# An antibody Fv against a helical face of a WXG100 protein

Target, a WXG100 family type VII secretion target from Lachnospiraceae: MGANDEQVKHLDSERFGEVIKDFESGIKEYERIIDGVKTTTSTLFMYWQGEGKKQFEKDYTKIYRQLEDVSDVLYDLRDALVDAQAAYIKTDEEIAKLASTQS

Starting Fv: VH: EVQLVESGGGLVQPGGSLRLSCAASGYTFTDHSIHWVRQAPGKGLEWVARVYPRTGDTSYNQKFKGRFTLSVDNSKNTAYLQMNSLRAEDTAVYYCARSLTKWWGQGTLVTVSS VL: DIQMTQSPSSLSASVGDRVTITCRSSQSLNENYVLNLLHWYQQKPGKAPKLLIYTASRLQSGVPSRFSGSGSGTDFTLTISSLQPEDFATYFCSQSYNTPWTFGQGTKVEIK

In silico complex, binder last:
């Protein structure tokens, strides 16, 4: 474990940034998928009439709103990762400052 | 920096109408829902409605059935709460808030009185 | 609709006291997931609510570590380990598990 601590921390910070970007790309793909479901379901509703449709549409709308709420949660998790990255960088800078002061 | 700024509050007579605005900045407006939450003087918090700007989809507290309409203008990063047929019990500070809501606006006061 | 019931509705405490506030939901907030969509807010007079704890136990950035949250399902607790002068405020829980989002009635923490 006696590897270069500065290089390891630097690499972890860059990897952290890459993970955040990948996470956000995943959220965008999720949104694209639920948009496709909405489009397909809207097409179904164009051709469907009657009381069976009304109940199905109510159920679908509730489920779709829950899918949108997942997107909100995912973006809030992305923000938490950004906060964690910022804290990691700040700690690394403070350690480097202390090391230079003692040399 | 994320900011939400409400405007459009004021004094209105019962039966009147008022449109509140929530101007958002510091983030991608279409990434997060916008909620309206109100607080009557000395009372707790009450969820009014939400809109998801990316889709325009809305959900309302049934308590306000038919009287309140929430919309967005994505070109202005702004959500609107149209309030009609106002009653004295609608007197409250109205806040807009984002998502699970780390960020709230400072609120705009609506007073419904003769 | 999910009802959120806080206890107590008010309390008096001295600086340095340990304060515990509870919140109970009328249905489970983590039925399909491990995350409890239960949040705690602090509100001072004339100010907007401020998020303290999200998803039952996670401390929001910039919030002092004397605040902690615990619980799952239907029973949740906010704890202030050593009350400070700036902590005299009203505290709310809320759920974002299902619409309409609902809030507890609030707990006012006053100086003794």

## The site

Binder residues are marked HC (heavy chain) or LC (light chain) and numbered sequentially along each chain; unmarked residues are the target's. The site was helical and largely acidic, running through Glu68, Asp69, Asp72, Asp76 and Asp79. Lys38 and Arg65 formed a basic patch, while Val73, Tyr75 and Leu77 offered nonpolar surface. All structures and outcomes were computed, and none was checked by experiment.

## CDR-H2 and neighbouring loops

Trial 1 applied HC D57A/LC N98P to the starting design, the current lead at the outset. HC Asp57 had formed salt bridges with Lys38 and Arg65; LC Asn98 had no stable partner. Predicted affinity diminished. The variant could not be placed reliably, plausibly because alanine cannot pair with the basic patch.

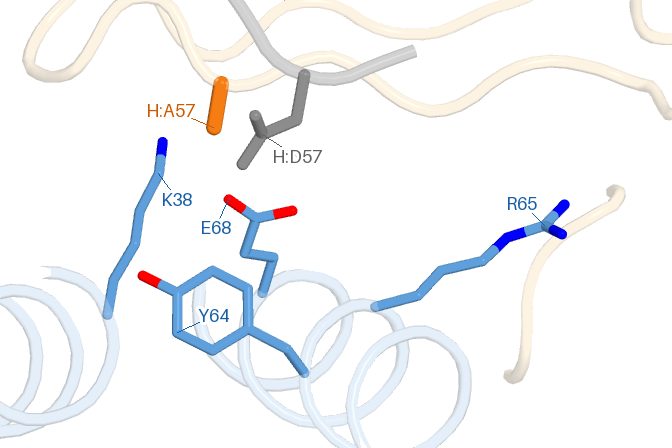
HC D57A near Lys38, Arg65 and Glu68, with the old side chain gray, the new one orange and target residues blue. Here and below, any dashes link polar atoms that lie close in one sampled model; the text follows the consensus of the predictions, so the two can differ.

Trial 2, HC R54D/D57K, reversed two charges that had paired with Glu31 and Asp35, and with Lys38 and Arg65, respectively. The modelled interface became much weaker. No dependable pose emerged, probably because both new residues would face like charges.

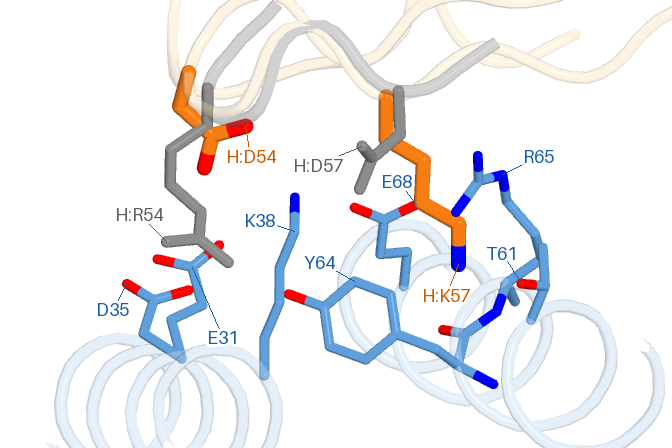
HC R54D/D57K laid onto the earlier pose, near Glu31, Asp35, Lys38 and Arg65.

Trial 3, HC R50L/T58N/S99I, replaced residues that had, in order, paired with Asp69, bonded through the backbone to Arg65 and hydrogen-bonded to Asp72. Interaction was predicted to be strongly disfavoured. Placement was uncertain; nonpolar side chains may have left both aspartates short of polar partners.

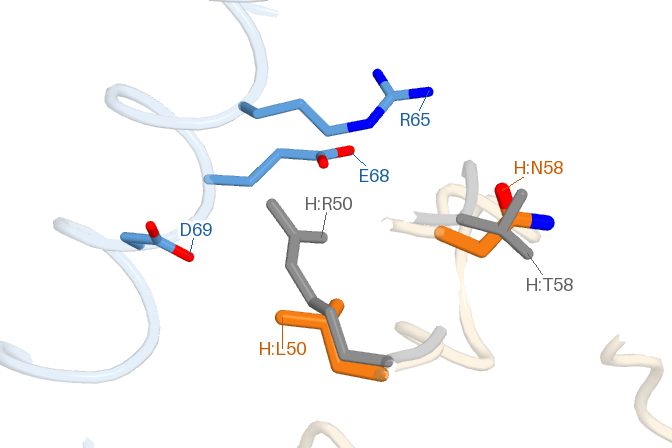
HC R50L/T58N laid onto the earlier pose, near Arg65, Glu68 and Asp69.

Trial 4 was HC H32K/S59W. HC His32 had rested on Tyr75, and HC Ser59 had grazed Arg65. Computed affinity fell sharply. With no trustworthy structure, lost packing could not be told apart from crowding by tryptophan.

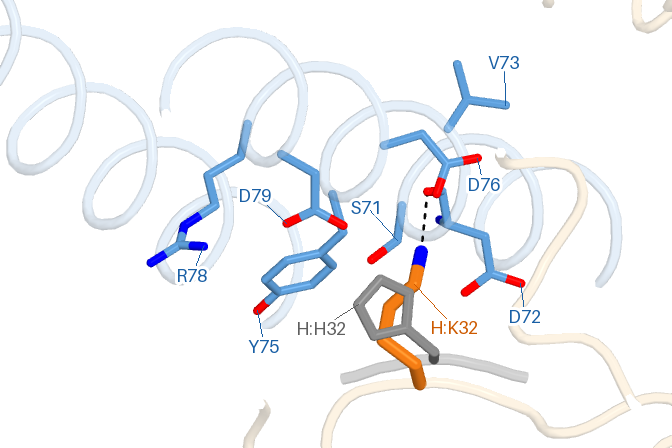
HC H32K near Asp72, Tyr75 and Asp76.

Trial 5, HC Y52N/D57Y/S99Y, replaced a ring lying against Glu68 and Asp72, the basic patch's partner, and the serine bonded to Asp72. The predicted interface weakened. Its geometry was unresolved, though lost packing and charge pairing were plausible causes.

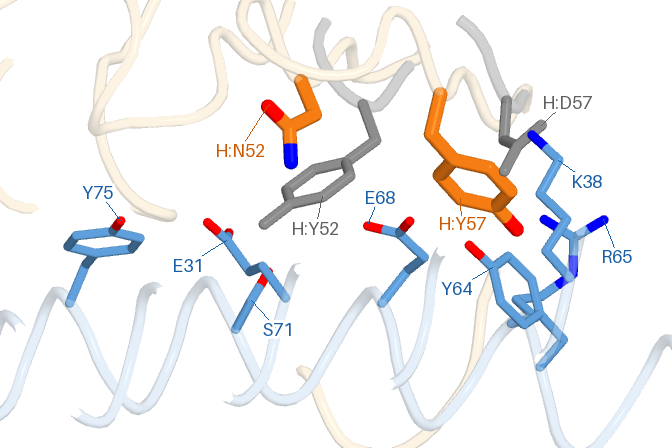
HC Y52N/D57Y near Lys38, Arg65 and Glu68.

Trial 6, HC R50W/R54G, exchanged the arginines that had paired with Asp69 and with Glu31 and Asp35. Modelled interaction was heavily disfavoured. The Fv found no clear position, consistent with an acidic surface needing positive partners.

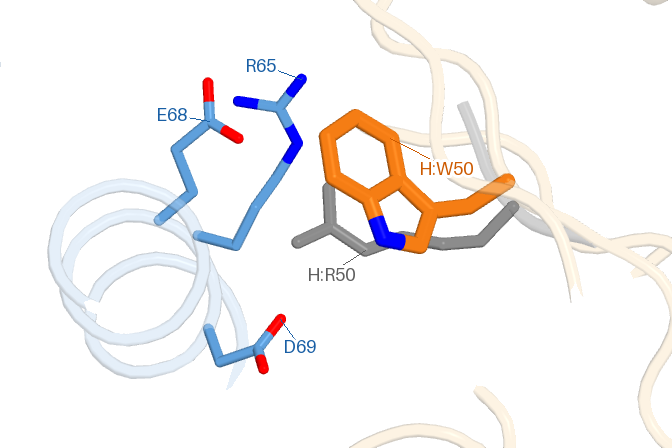
HC R50W laid onto the earlier pose, near Arg65, Glu68 and Asp69.

Trial 7 was HC R50S/L100I/LC Y54M. HC Arg50 had paired with Asp69, HC Leu100 had met Asp76 through packing and a backbone hydrogen bond, and LC Tyr54 had brushed Ala80. Predicted affinity dropped steeply. Docking was again unreliable, perhaps through loss of the arginine, although no trial isolated it.

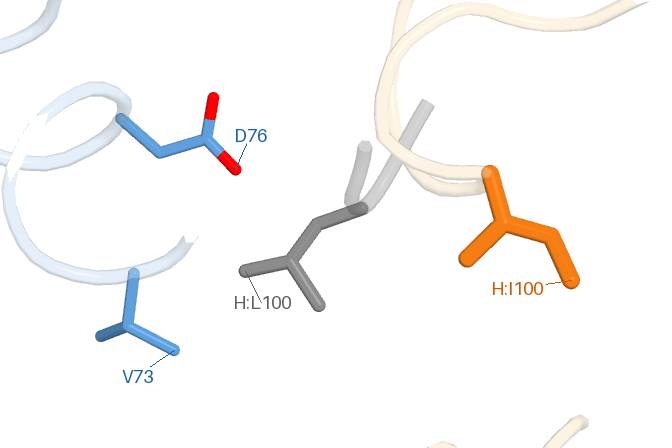
HC L100I laid onto the earlier pose, near Val73 and Asp76.

## The heavy-chain loops and the light-chain flank

Trial 8 applied HC D31R/L100M, still to the starting design. HC Asp31 had paired with Lys28 and touched Tyr75 but sat near the like-charged Glu24; HC Leu100 had contacted Asp76. The modelled interface became stronger, and the variant became the current lead. HC Arg31 paired with Glu24 and kept Tyr75, despite nearby Lys28 and Arg78. HC Met100 lay against Val73, and HC His32 gained a hydrogen bond to Asp72. Either the new charge pair or methionine's flexible nonpolar reach could have helped.

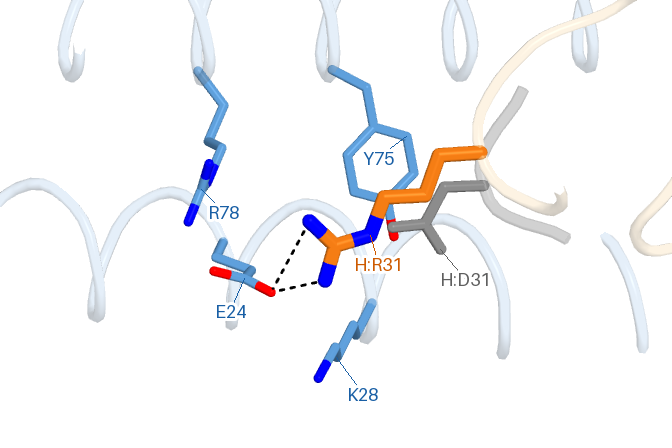
HC D31R near Glu24, Lys28, Tyr75 and Arg78.

Trial 9 was HC Y52F/LC L37R/Y54W. HC Tyr52 had touched Glu68 and hydrogen-bonded to Ser71; neither LC residue had a lasting contact. Interaction was predicted to be favoured, and all three changes were carried forward. HC Phe52 lay against Glu68 and Asp69, LC Arg37 skimmed Asp69, Val70 and Val73, and the framework residue LC Trp54 covered Asp76, Leu77 and Ala80. Broader light-chain contact may have outweighed the loss of two bonds, HC His32 to Asp72 and HC Arg50 to Glu68.

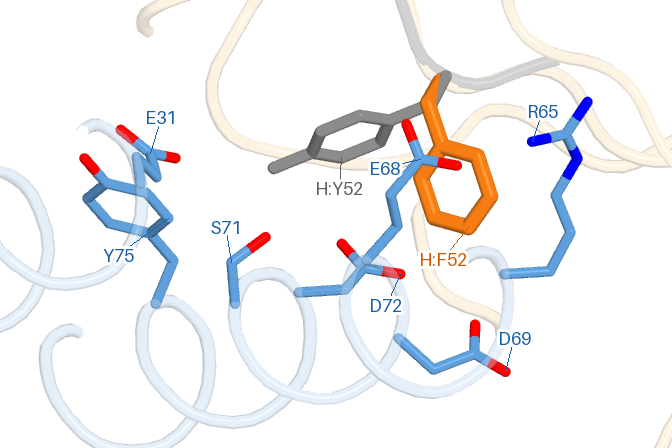
HC Y52F near Glu68, Asp69 and Ser71.

Trial 10, HC R31V/F52E/LC W54F, altered the partners of Glu24, Glu68 and Leu77, respectively. Computed affinity diminished. The Fv adopted a different pose, with HC Val31 against Glu31, Ile34 and Asp35, HC Glu52 paired with Lys38, and LC Phe54 on Asp69. Repulsion of the new glutamate by Glu68 and Asp69 may have encouraged the move.

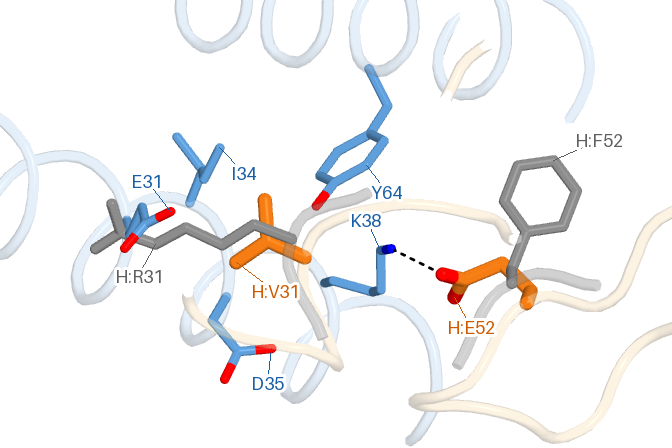
HC R31V/F52E near Glu31, Ile34, Asp35 and Lys38, with the old binder laid onto the new pose.

Trial 11, HC R31A/R50A/F52L, replaced the arginines paired with Glu24 and Asp69 and the ring over Glu68. The predicted interface became far weaker. No credible arrangement emerged, possibly because small neutral side chains could replace neither the charges nor the ring.

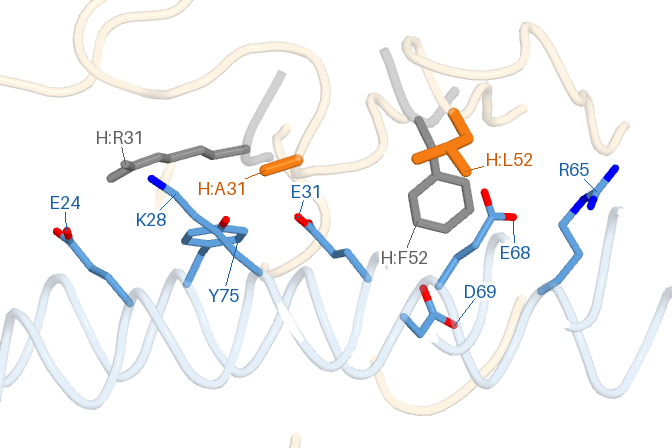
HC R31A/F52L laid onto the earlier pose, near Glu24, Glu68, Asp69 and Tyr75.

Trial 12 was HC F52M/S99W/T101H. The old residues had touched Glu68 and Asp69, bonded to Asp72, and leaned on Asp76, respectively. Modelled interaction was strongly disfavoured. HC Met52 kept only Glu68, and the other two held no contact. Despite new polar bonds elsewhere, HC Arg98 lost Asp79 and LC Trp54 lost Asp76 and Leu77, suggesting that a bulkier CDR-H3 disturbed this flank.

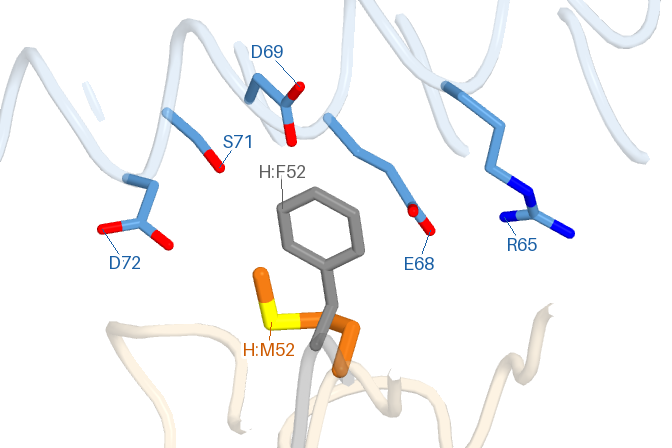
HC F52M near Glu68, Asp69 and Asp72.

Trial 13, HC R31D/T101P, replaced the arginine paired with Glu24 and the threonine on Asp76. Predicted affinity declined. HC Asp31 paired with Lys28 and Arg78 but faced Glu24, while HC Pro101 had no stable partner. HC Lys102 gained a salt bridge to Asp83, yet packing was lost at Arg65, Asp69 and Asp76, which may have mattered more.

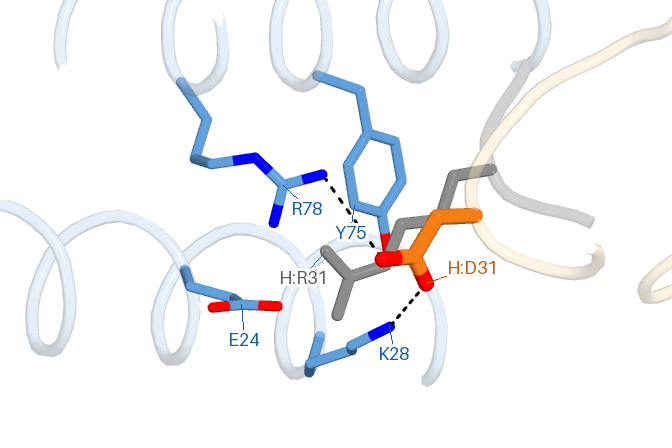
HC R31D among Glu24, Lys28, Tyr75 and Arg78.

Trial 14, HC R31P/R54Y/T55S, changed the arginines serving Glu24, Glu31 and Asp35, and a threonine hydrogen-bonded to Glu68. The computed interface weakened. In a different pose, HC Pro31 met Val73 and the other two residues were disengaged. The lost salt bridges had probably helped orient the Fv.

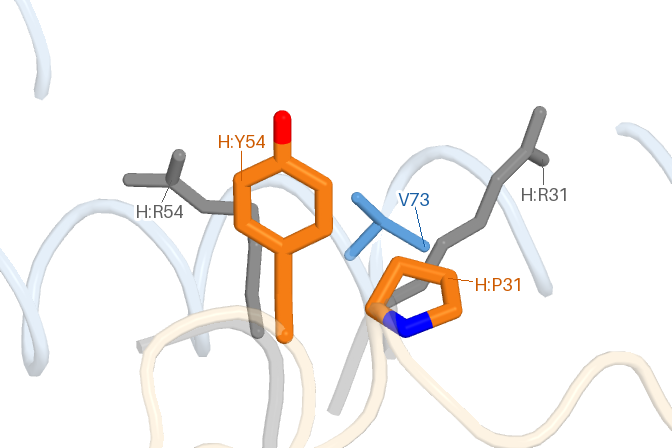
HC R31P/R54Y and Val73, with the old binder laid onto the new pose.

Trial 15, HC R31D/LC W54Y, restored two starting residues. The arginine had contacted Glu24 and Tyr75, and the tryptophan Asp76, Leu77 and Ala80. Interaction was predicted to be heavily disfavoured. The complex was poorly defined, so no contacts explained the size of the drop, though the smaller ring may have covered less surface.

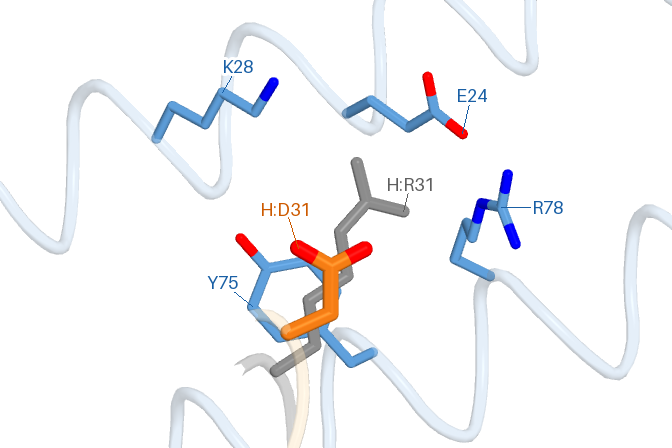
HC R31D beside Glu24, Lys28, Tyr75 and Arg78.

## The edges of CDR-H2 and CDR-H3

Trial 16 was HC T58W/T101R. HC Thr58 had bonded to Arg65 through its backbone, and HC Thr101 had touched Asp76. Predicted affinity was roughly retained, and the current lead stayed. The pose changed: HC Trp58 was disengaged, while HC Arg101 paired with Asp72, bonded to Ser71 and lay against Tyr75. Gains and losses apparently balanced.

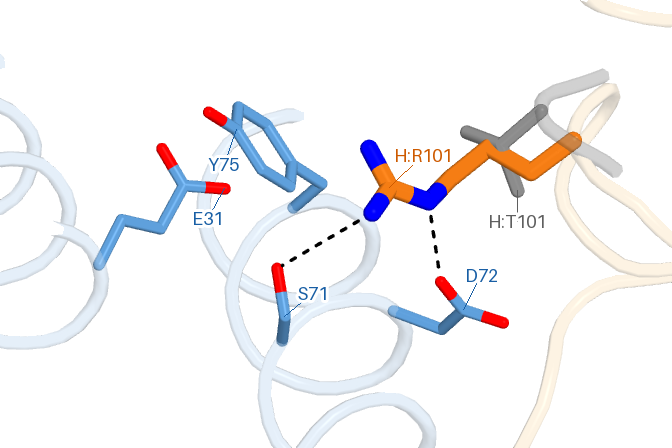
HC T101R near Ser71, Asp72 and Tyr75, with the old binder laid onto the new pose.

Trial 17 was HC R54H/LC L35A. HC Arg54 had paired with Glu31 and Asp35, and LC Leu35 had grazed Val73. The modelled interface became much weaker. HC His54 only just reached Asp35, LC Ala35 held no contact, HC Asp57 lost Arg65, and LC Trp54 lost Asp76. Histidine, shorter and mostly neutral, was probably a poor substitute for arginine.

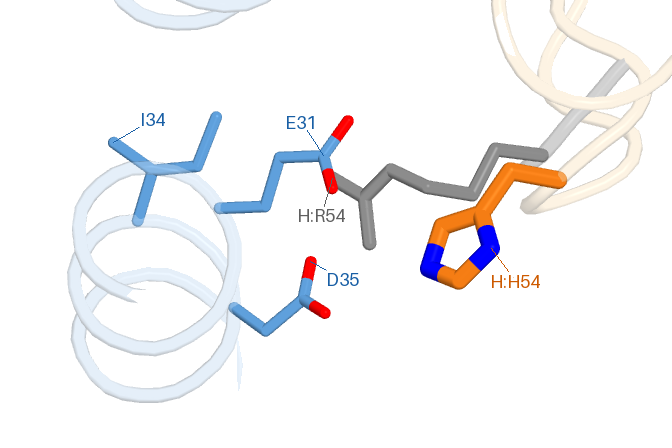
HC R54H near Glu31, Ile34 and Asp35.

Trial 18, HC P53T/K102H, changed two residues without stable target contacts in the current lead. Interaction was predicted to be favoured, and both changes were kept. HC His102 settled against Asp76, while HC Thr53 remained unengaged. HC Phe52 added packing with Arg65 and Asp72, and HC Met100 regained Val73, suggesting that the loops had adjusted to fit more closely.

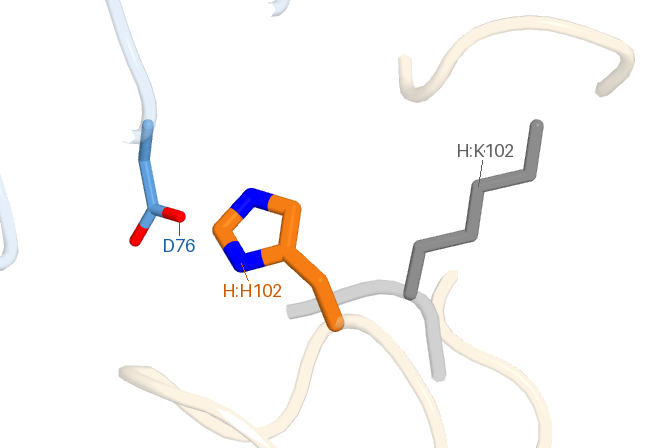
HC K102H beside Asp76.

## The whole interface

The trial 18 design was the best overall, with predicted binding far better than the start. It carried HC D31R/Y52F/P53T/L100M/K102H and LC L37R/Y54W.

Final Fv: VH: EVQLVESGGGLVQPGGSLRLSCAASGYTFTRHSIHWVRQAPGKGLEWVARVFTRTGDTSYNQKFKGRFTLSVDNSKNTAYLQMNSLRAEDTAVYYCARSMTHWWGQGTLVTVSS VL: DIQMTQSPSSLSASVGDRVTITCRSSQSLNENYVLNRLHWYQQKPGKAPKLLIWTASRLQSGVPSRFSGSGSGTDFTLTISSLQPEDFATYFCSQSYNTPWTFGQGTKVEIK

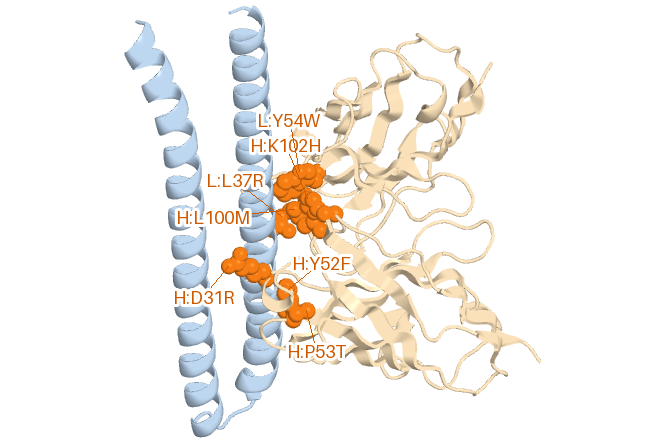
The final complex, with the target pale blue, the binder pale orange and side chains that differ from the start as orange spheres.

The predictions favoured arginines matched to the target's acids: HC Arg31 with Glu24, HC Arg54 with Glu31 and Asp35, HC Arg50 and LC Arg37 with Asp69, and HC Arg98 with Asp76 and Asp79. The basic patch of Lys38 and Arg65 instead suited an acid, HC Asp57. Small hydroxyl residues supplied hydrogen bonds, from HC Ser33 to Asp72, HC Thr55 to Glu68 and HC Ser99 to Asp76.

The favoured packing came from HC His32 on Tyr75, HC Phe52 around Glu68, HC Met100 on Val73, HC His102 on Asp76 and the broad ring of LC Trp54 on Asp76 and Leu77. Because changes always came in groups, individual contributions remained inferences. With that caution, the predictions argued against removing the charges at HC 50, 54 and 57, giving up the aromatic ring at HC 52, or placing a bulky side chain at HC 99.